# Designing a minibinder against a Pirellulaceae response regulatory domain

A tyrosine on one of the target's helices is the landmark of this site, with acidic side chains beside it and a nonpolar stretch running across a strand to a second helix. The target is a response regulatory domain-containing protein from Pirellulaceae, and the binder is a helical minibinder of 85 residues. All structures and binding effects here are computed, and none has been checked by experiment.

Target sequence: MDCPSNTKTLPPLQCLPSLQSLHILATEDQPFHQELLKRALSRHGATFQVEPDGESTLARPDLTSFDVILLDLMLPDTDGLQLAKALRDRNVTAPMVAITAGTMTFTPEVCYEAGFQGFLEKPYSPIGLAEMIRAVRDI

Starting binder: SEEERRRRRVEEIKREILRELRRRGVSEEDFARFMRRPGARRPESAEEAIERQARRLAGLSPEQRARQIRIRVLGARQAAERRRQ

Folding the sequences together gives this model.
């Protein structure tokens, strides 16, 4: 977590977790949520690509270049568990974070057993997202 | 015995989980609610949820285990904050 080096004149506020130098892939079909995600990632210093569905995600030629993958579990053409399996079948090894609106269908345990490294419920704060991304990257 | 060694390892991991919950300000109850048993019709007690997680993590190296505990606790904290909003 990056903090100002001189804290004498600054209030003791929380330091923003840095995602500097990380490249994030996200699959999110809702335009409003896409924009929230882009703003959160930018605020914390990440670069990113956002795809609206599983098909467009799997069609990317650069799937192995991402540091973390964020998957909405409720997608228009597939579910996030199936998409995660398809990514692993294509030798994508980046840690994956499941994101969901807190349904009874997708629990953290089910997602961890399916190979996700992290789990977040919507709505999430930008700081909460960045902390989870850093945790799955072990930084 | 092998059973005793396994039981001691599980107890050690339970203490690790409790330490991380305390460190992050997450109640055992909120952790149990977040880590709810798949398909369960009744929520687990906090003790049951922590025990189950400790058993699932017992096969990991110490470094992998610490990471997984941190991730789960962070998820639980985020979920608890969401519920209060």
């Amino acid at each position: 977590m990056d903090c100002p080096s001189n804290t004498k004149t600054l209030p003791p506020l929380q330091c923003l977790p840095s995602l500097q130098s990380l490249h994030i892939l996200a699959t999110e079909d809702q335009p409003f949520h896409q924009e929230l995600l882009k703003r959160a990632l930018s605020r914390h210093g990440a670069t990113f690509q956002v795809e609206p569905d599983g098909e467009s995600t799997l069609a990317r030629p650069d799937l192995t270049s991402f540091d973390v993958i964020l998957l909405d579990l409720m997608l228009p053409d597939t579910d996030g568990l199936q998409l995660a399996k398809a990514l692993r079948d294509r030798n994508v090894t980046a840690p994956m974070v499941a994101i969901t609106a807190g349904t009874m269908t997708f629990t953290p345990e089910v997602c961890y057993e399916a190979g996700f490294q992290g789990f977040l419920e919507k709505p999430y704060s930008p700081i909460g997202l960045a902390e989870m991304i850093r945790a799955v990257r072990d930084i | 015995s092998e059973e005793e060694r396994r039981r001691r390892r599980v107890e050690e991991i339970k203490r690790e989980i409790l330490r991380e919950l305390r460190r992050r300000g997450v109640s055992e109850e909120d952790f149990a609610r977040f880590m709810r048993r798949p398909g369960a019709r009744r929520p687990e007690s906090a003790e049951e949820a922590i025990e189950r997680q400790a058993r699932r993590l017992a096969g990991l190296s110490p470094e992998q285990r610490a990471r997984q505990i941190r991730i789960r606790v962070l998820g639980a904290r985020q979920a608890a904050e969401r519920r209060r909003q």

The tyrosine is the target's Tyr112. Every target residue discussed is numbered above 100, so lower numbers always belong to the binder. Each step makes one or two substitutions in the incumbent, the best design so far, and is judged against it.

## Helix 2 and the interface's polar edges

The first step puts methionine in place of Phe34, in the binder's second helix, and predicted binding is much weaker. Both side chains rest on the target's Pro108 and Phe119, although the binder's Arg36 now loses Thr107. A flat, rigid ring probably fits this nonpolar patch better than a flexible chain does. Phe34 stays.

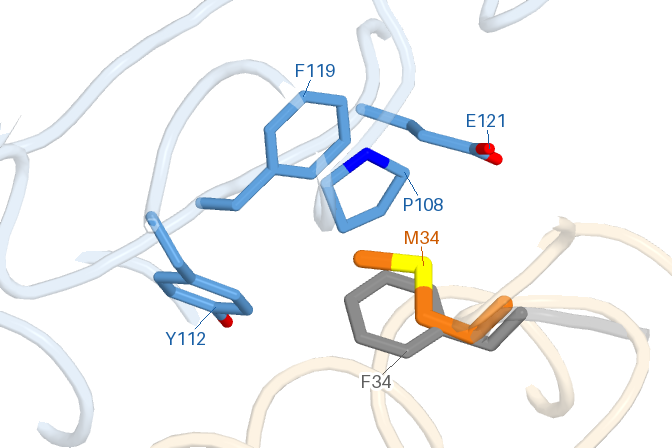
Methionine in place of Phe34 near the target's Pro108, Tyr112 and Phe119, with the old side chain gray, the new one orange and target residues blue. Only one of the repeated predictions is pictured each time, with dashes for its possible hydrogen bonds; the description keeps to bonds found in a majority of the models.

With tyrosine in place of both Arg56 in helix 3 and Gln78 in helix 4, the design is expected to be a far weaker binder. Arg56 forms salt bridges with the target's Glu109 and Glu113, while Gln78 lies on Leu120 and hydrogen bonds to the backbone of Glu121 and Pro123. The variant cannot be placed reliably on the target, so its contacts are unknown and neither substitution can be singled out.

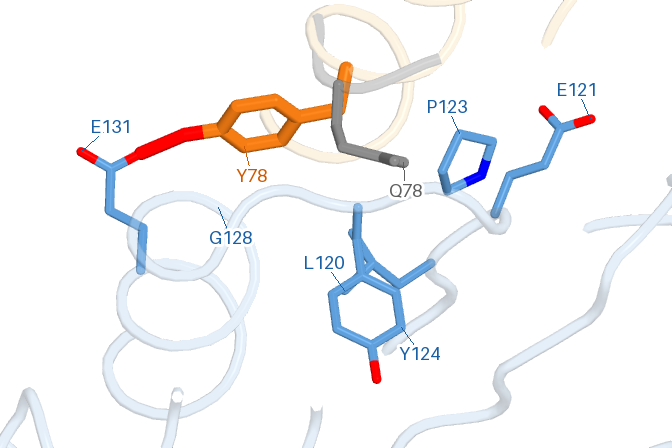
Tyrosine in place of Gln78, with the target's Leu120, Glu121, Pro123 and Gly128.

## Helix 4, from Tyr112 to Asp138

Tryptophan in place of Arg72 gives a design predicted to bind more weakly. It leans on the target's Tyr112 as the arginine does, but the binder's Met35 leaves Pro108 and Arg70 loses its salt bridge to Asp138. The bulky ring may shift how the binder sits. Arg72 is kept.

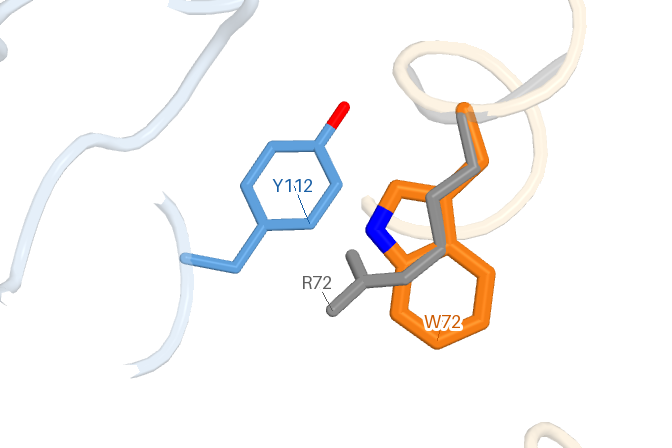
Tryptophan in place of Arg72 beside the target's Tyr112.

Next comes lysine in place of Arg67, and predicted binding is stronger. The arginine only rests against the target's Asp138. Lysine keeps that contact, adds one with Val136 and donates a hydrogen bond to the Val136 backbone. Carbonyls near the end of a helix often lack partners, so reaching this one plausibly explains the gain. The Lys67 design becomes the incumbent.

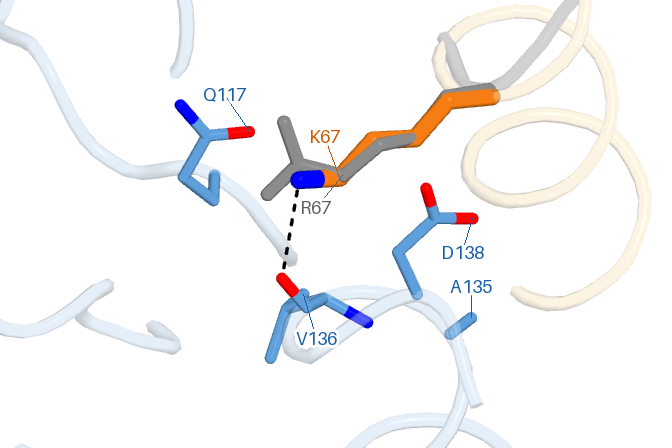
Lysine in place of Arg67 near the target's Val136 and Asp138.

## Around the tyrosine's helix, and out on helix 1

Phenylalanine in place of Arg56, together with isoleucine in place of Gly75, leaves predicted binding about the same. Phe56 trades the salt bridges for packing on the target's Glu109 and Tyr112. Ile75 settles on Phe119, which the glycine only grazes. The binder's Leu60 and Gln68 also reach Tyr112, but Phe34 loses both its partners and Met35 leaves the tyrosine. Gains and losses may cancel in this rearranged interface, and the incumbent stands.

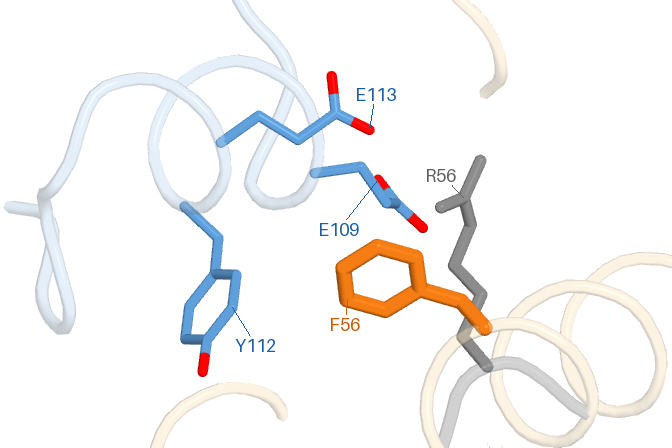
Phenylalanine in place of Arg56, with the target's Glu109, Tyr112 and Glu113.

When phenylalanine goes in place of both Met35 and Arg56, predicted binding again hardly changes. Phe35 covers the target's Pro108 and Tyr112 just as methionine does. Phe56 touches Glu109 without the salt bridges, and the binder's Arg36 and Pro38 slip off Thr107 and Val110. The charge at position 56 appears dispensable, at least alongside these partner substitutions. Neither is adopted.

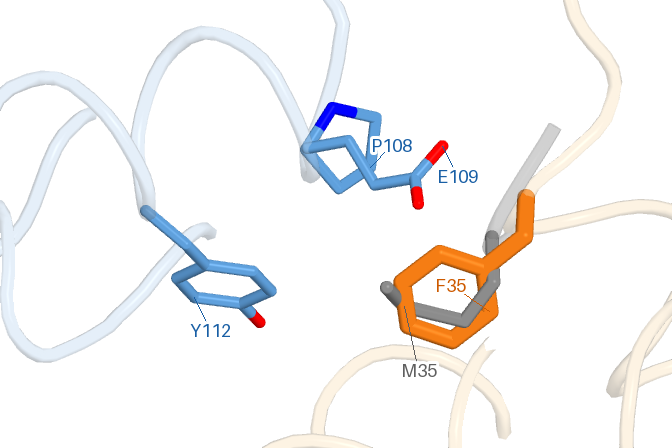
Phenylalanine in place of Met35, with the target's Pro108, Glu109 and Tyr112.

A step with phenylalanine in place of Arg6 is predicted to bind about as tightly as the incumbent. Neither side chain at this helix 1 position makes lasting contact with the target, which fits the outcome. Arg6 remains.

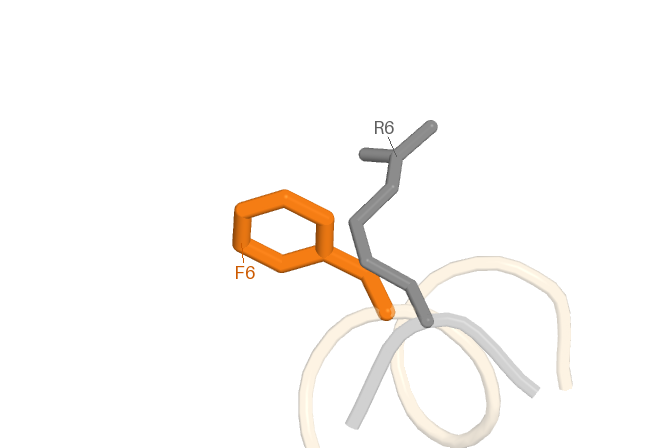
Phenylalanine in place of Arg6, with no target residue near enough to draw.

## The middle of helix 4

Isoleucine in place of Gly75, this time alone, is expected to make a much weaker binder. Where glycine just brushes the target's Phe119 and Met132, isoleucine presses on Pro108, Tyr112 and Phe119. The binder's Leu74 gains Glu131 and Met132, while Ile71 loses Met132 and Gln78 loses Leu120. The branched side chain may displace the helix. Since it is tolerated together with Phe56, its cost seems to depend on whether the surroundings can rearrange. Gly75 is retained.

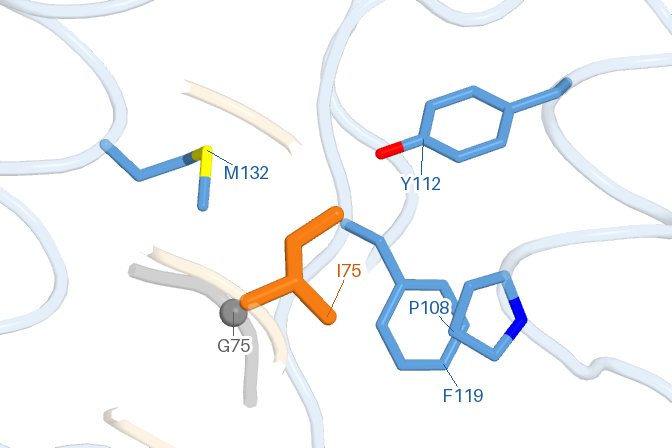
Isoleucine in place of Gly75 among the target's Pro108, Tyr112, Phe119 and Met132.

Combining alanine in place of Ile71 with glutamate in place of Gly75 makes predicted binding far weaker. Ile71 normally fills a patch formed by the target's Met132, Ala135 and Val136, and the variant has no trustworthy bound arrangement. Alanine could leave a cavity, and glutamate could bury a charge near Phe119, but this step cannot separate the two.

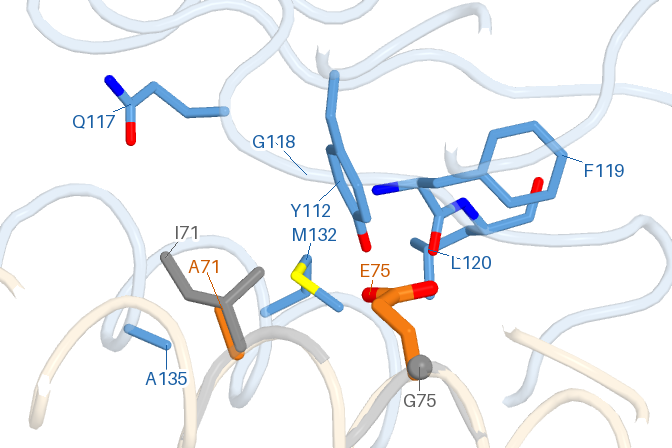
Alanine in place of Ile71 and glutamate in place of Gly75, overlaid on the earlier design's pose near the target's Phe119, Met132 and Ala135.

With phenylalanine in place of Ile71, the design is predicted to bind much more weakly. The ring keeps the target's Val136 and reaches Gln117, and the residue's backbone hydrogen bonds to Tyr112. However, it gives up Met132 and Ala135, and the binder's Lys67 loses its hydrogen bond to Val136. The patch seems shaped for a compact aliphatic side chain, so Ile71 stays.

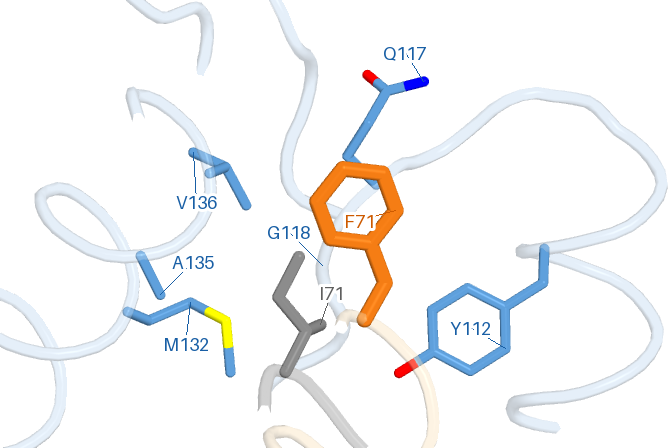
Phenylalanine in place of Ile71, with the target's Tyr112, Gln117, Met132, Ala135 and Val136.

## The rim and the Phe119 patch

Histidine in place of Ala79 plus lysine in place of Arg82 yields weaker predicted binding. His79 hydrogen bonds to the target's Glu121, which alanine merely touches. Lys82 still lies along Glu121, Lys122 and Pro123, but lacks arginine's salt bridge to Glu121 and its hydrogen bond to the Lys122 backbone. Ile71 also loses Met132. Arginine's forked tip may suit this edge better, though either substitution could be responsible. Both are dropped.

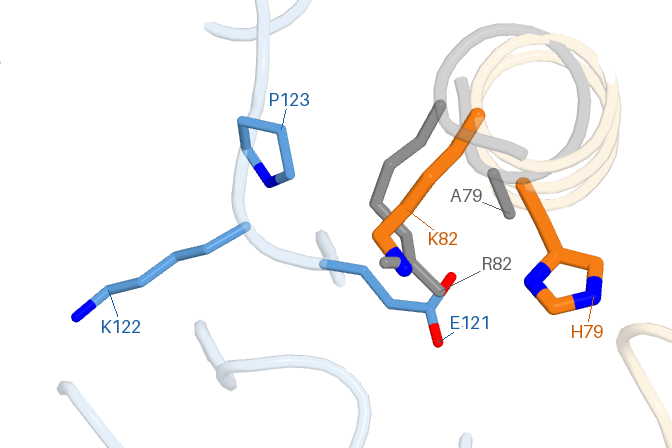
Histidine in place of Ala79 and lysine in place of Arg82 beside the target's Glu121, Lys122 and Pro123.

Pairing isoleucine in place of Phe34 with tryptophan in place of Arg70 is expected to produce a weaker binder. Ile34 hardly reaches the target's Pro108 and misses Phe119, while Trp70 exchanges the Asp138 salt bridge for contact with Ala135. The result agrees with the earlier hint that position 34 prefers a ring, but the lost charge pair may also contribute. The incumbent holds.

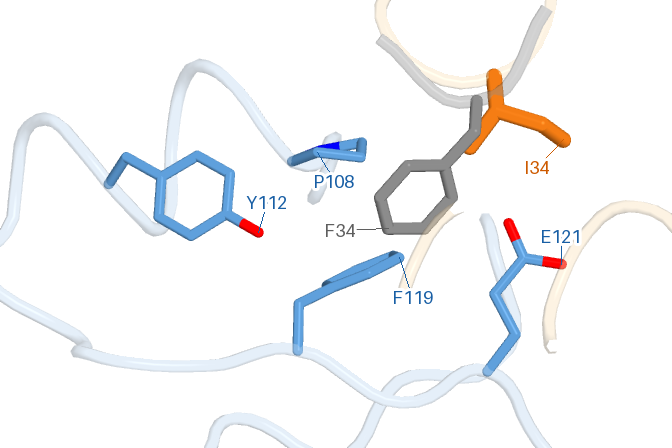
Isoleucine in place of Phe34, with the target's Pro108 and Phe119.

Lysine in place of Arg56 leaves predicted binding essentially unchanged. It preserves the salt bridges to the target's Glu109 and Glu113, and the binder's Ile71 picks up Tyr112. Either positive side chain apparently serves this acidic pair, and Arg56 is kept.

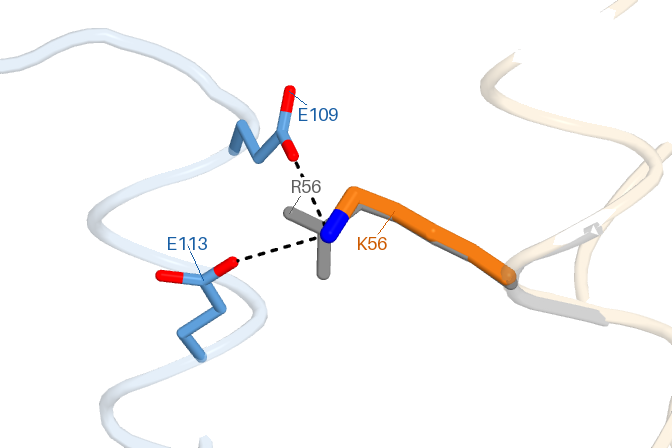
Lysine in place of Arg56 facing the target's Glu109 and Glu113.

Tyrosine in place of Lys67 is predicted to bind about as well as the incumbent. It retains the hydrogen bond to the target's Val136 backbone and spreads onto Gln117 and Ile139, while the binder's Gln78 loses its bond to Pro123. Lysine and tyrosine share a hydrogen bond that the starting arginine lacks, suggesting that it matters more here than charge. Lys67 stays.

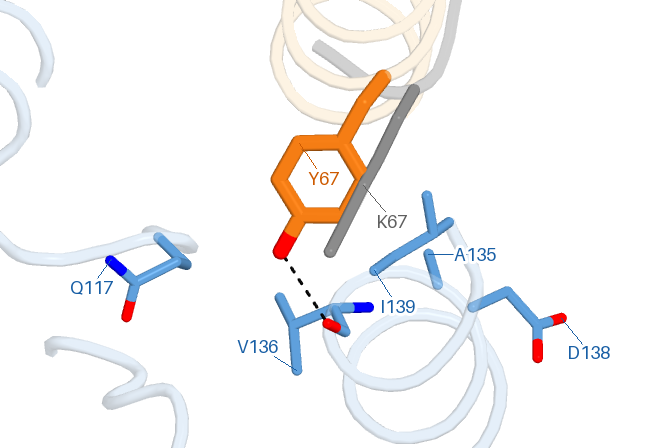
Tyrosine in place of Lys67, with the target's Gln117, Val136, Asp138 and Ile139.

## Helix 4 against Gly128 and Glu131

For phenylalanine in place of Gln78, predicted binding is weaker. The ring keeps the target's Leu120 and extends over Gly128, Glu131 and Met132, but cannot make glutamine's hydrogen bonds. The binder's Leu74 replaces Ile71 on Met132, and Ala79 leaves Glu121. The ring may be too bulky for the spot, and it is not adopted.

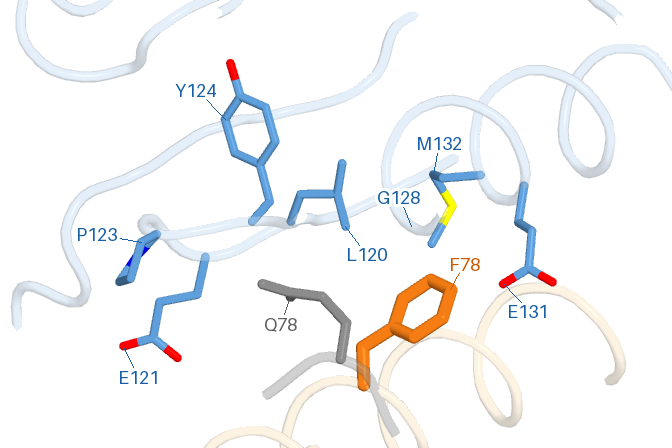
Phenylalanine in place of Gln78 near the target's Leu120, Gly128, Glu131 and Met132.

Asparagine in place of Arg77 makes little difference to predicted binding. The shorter, neutral side chain loses the salt bridge to the target's Glu131, but the binder's Arg24 takes it over and Leu74 moves against the same glutamate. That handover may cushion the loss. The incumbent is unchanged.

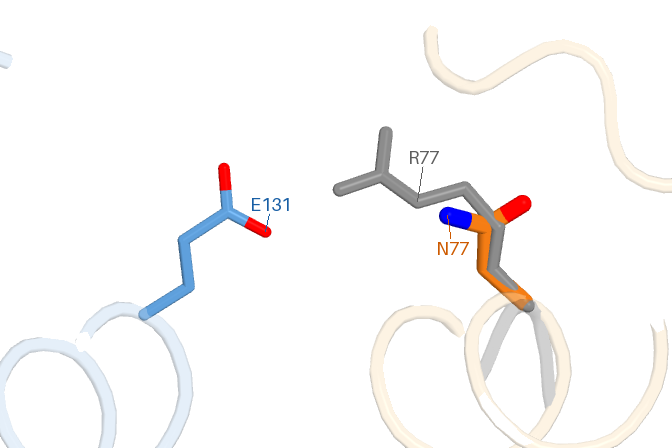
Asparagine in place of Arg77 near the target's Glu131.

With histidine in place of Arg72 and alanine in place of Arg77, the design is expected to bind more weakly. His72 still touches the target's Tyr112, and Arg24 again takes over Glu131, but Lys67 and Arg70 both lose Asp138. Because asparagine is tolerated at 77 and tryptophan at 72 also breaks the Arg70 salt bridge, His72 is the likelier cause, although it is not tested alone. Both arginines stay.

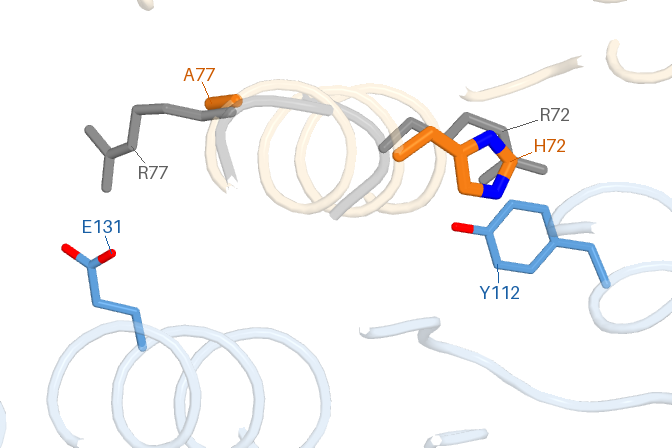
Histidine in place of Arg72 and alanine in place of Arg77, with the target's Tyr112 and Glu131.

Aspartate in place of Glu2, along with leucine in place of Gln78, gives a design predicted to bind more tightly. Neither residue at position 2 engages the target steadily. Leu78 gives up Leu120 and the backbone hydrogen bonds to sit on the target's Gly128, while the binder's Leu74 gains Glu131 and Met132 and Ile71 loses Met132. Glycine leaves an open surface that leucine may fit better than a ring does. Location points to Leu78, but no variant isolates it, and the similar rearrangement with Phe78 means contacts alone do not explain the gain. Both substitutions are carried forward.

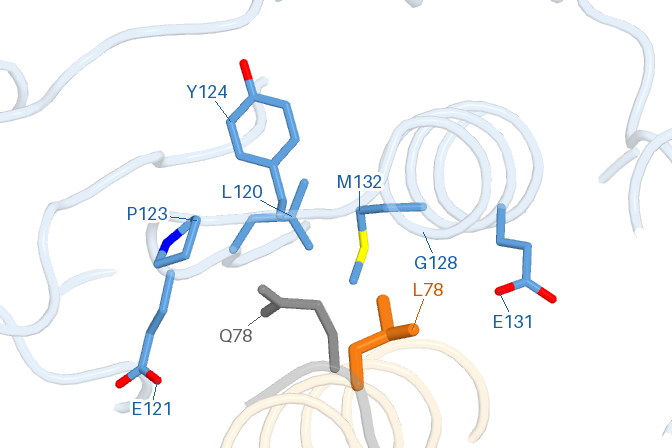
Leucine in place of Gln78, with the target's Leu120, Gly128, Glu131 and Met132.

## The interface as a whole

The best design overall carries Asp2, Lys67 and Leu78. Its interface is modelled with confidence, and it is predicted to bind more tightly than the starting design.

Final binder: SDEERRRRRVEEIKREILRELRRRGVSEEDFARFMRRPGARRPESAEEAIERQARRLAGLSPEQRAKQIRIRVLGARLAAERRRQ

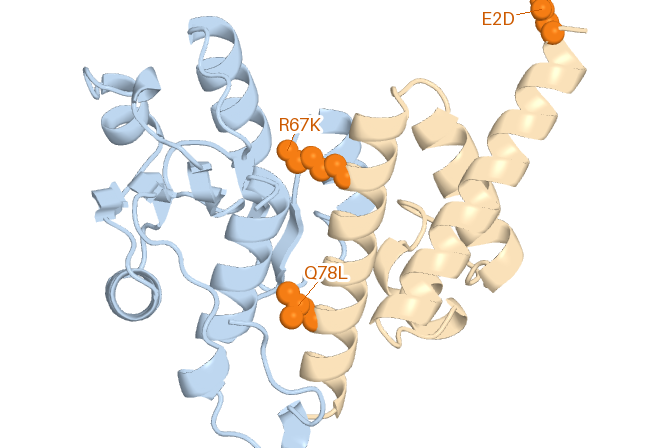
The final complex, with the target pale blue, the binder pale orange and the side chains that differ from the start as orange spheres.

The predictions favor closely fitting nonpolar side chains at the center: an aromatic ring at binder position 34 on the target's Pro108 and Phe119, isoleucine at 71 on Ala135 and Val136, and probably leucine at 78 over Gly128. Glycine is the safest choice at 75 unless its surroundings change too.

Around that center, they favor a side chain at 67 that can donate a hydrogen bond to the Val136 backbone, and arginine at 72 against Tyr112. With less certainty, they also favor arginines at 70 and 82 for Asp138 and Glu121. Positions 56 and 77 look more forgiving despite their salt bridges. Large rings at 71, 72 and 78 are best avoided, as is trading the ring at 34 for a nonaromatic chain, even when the replacement keeps or adds contacts.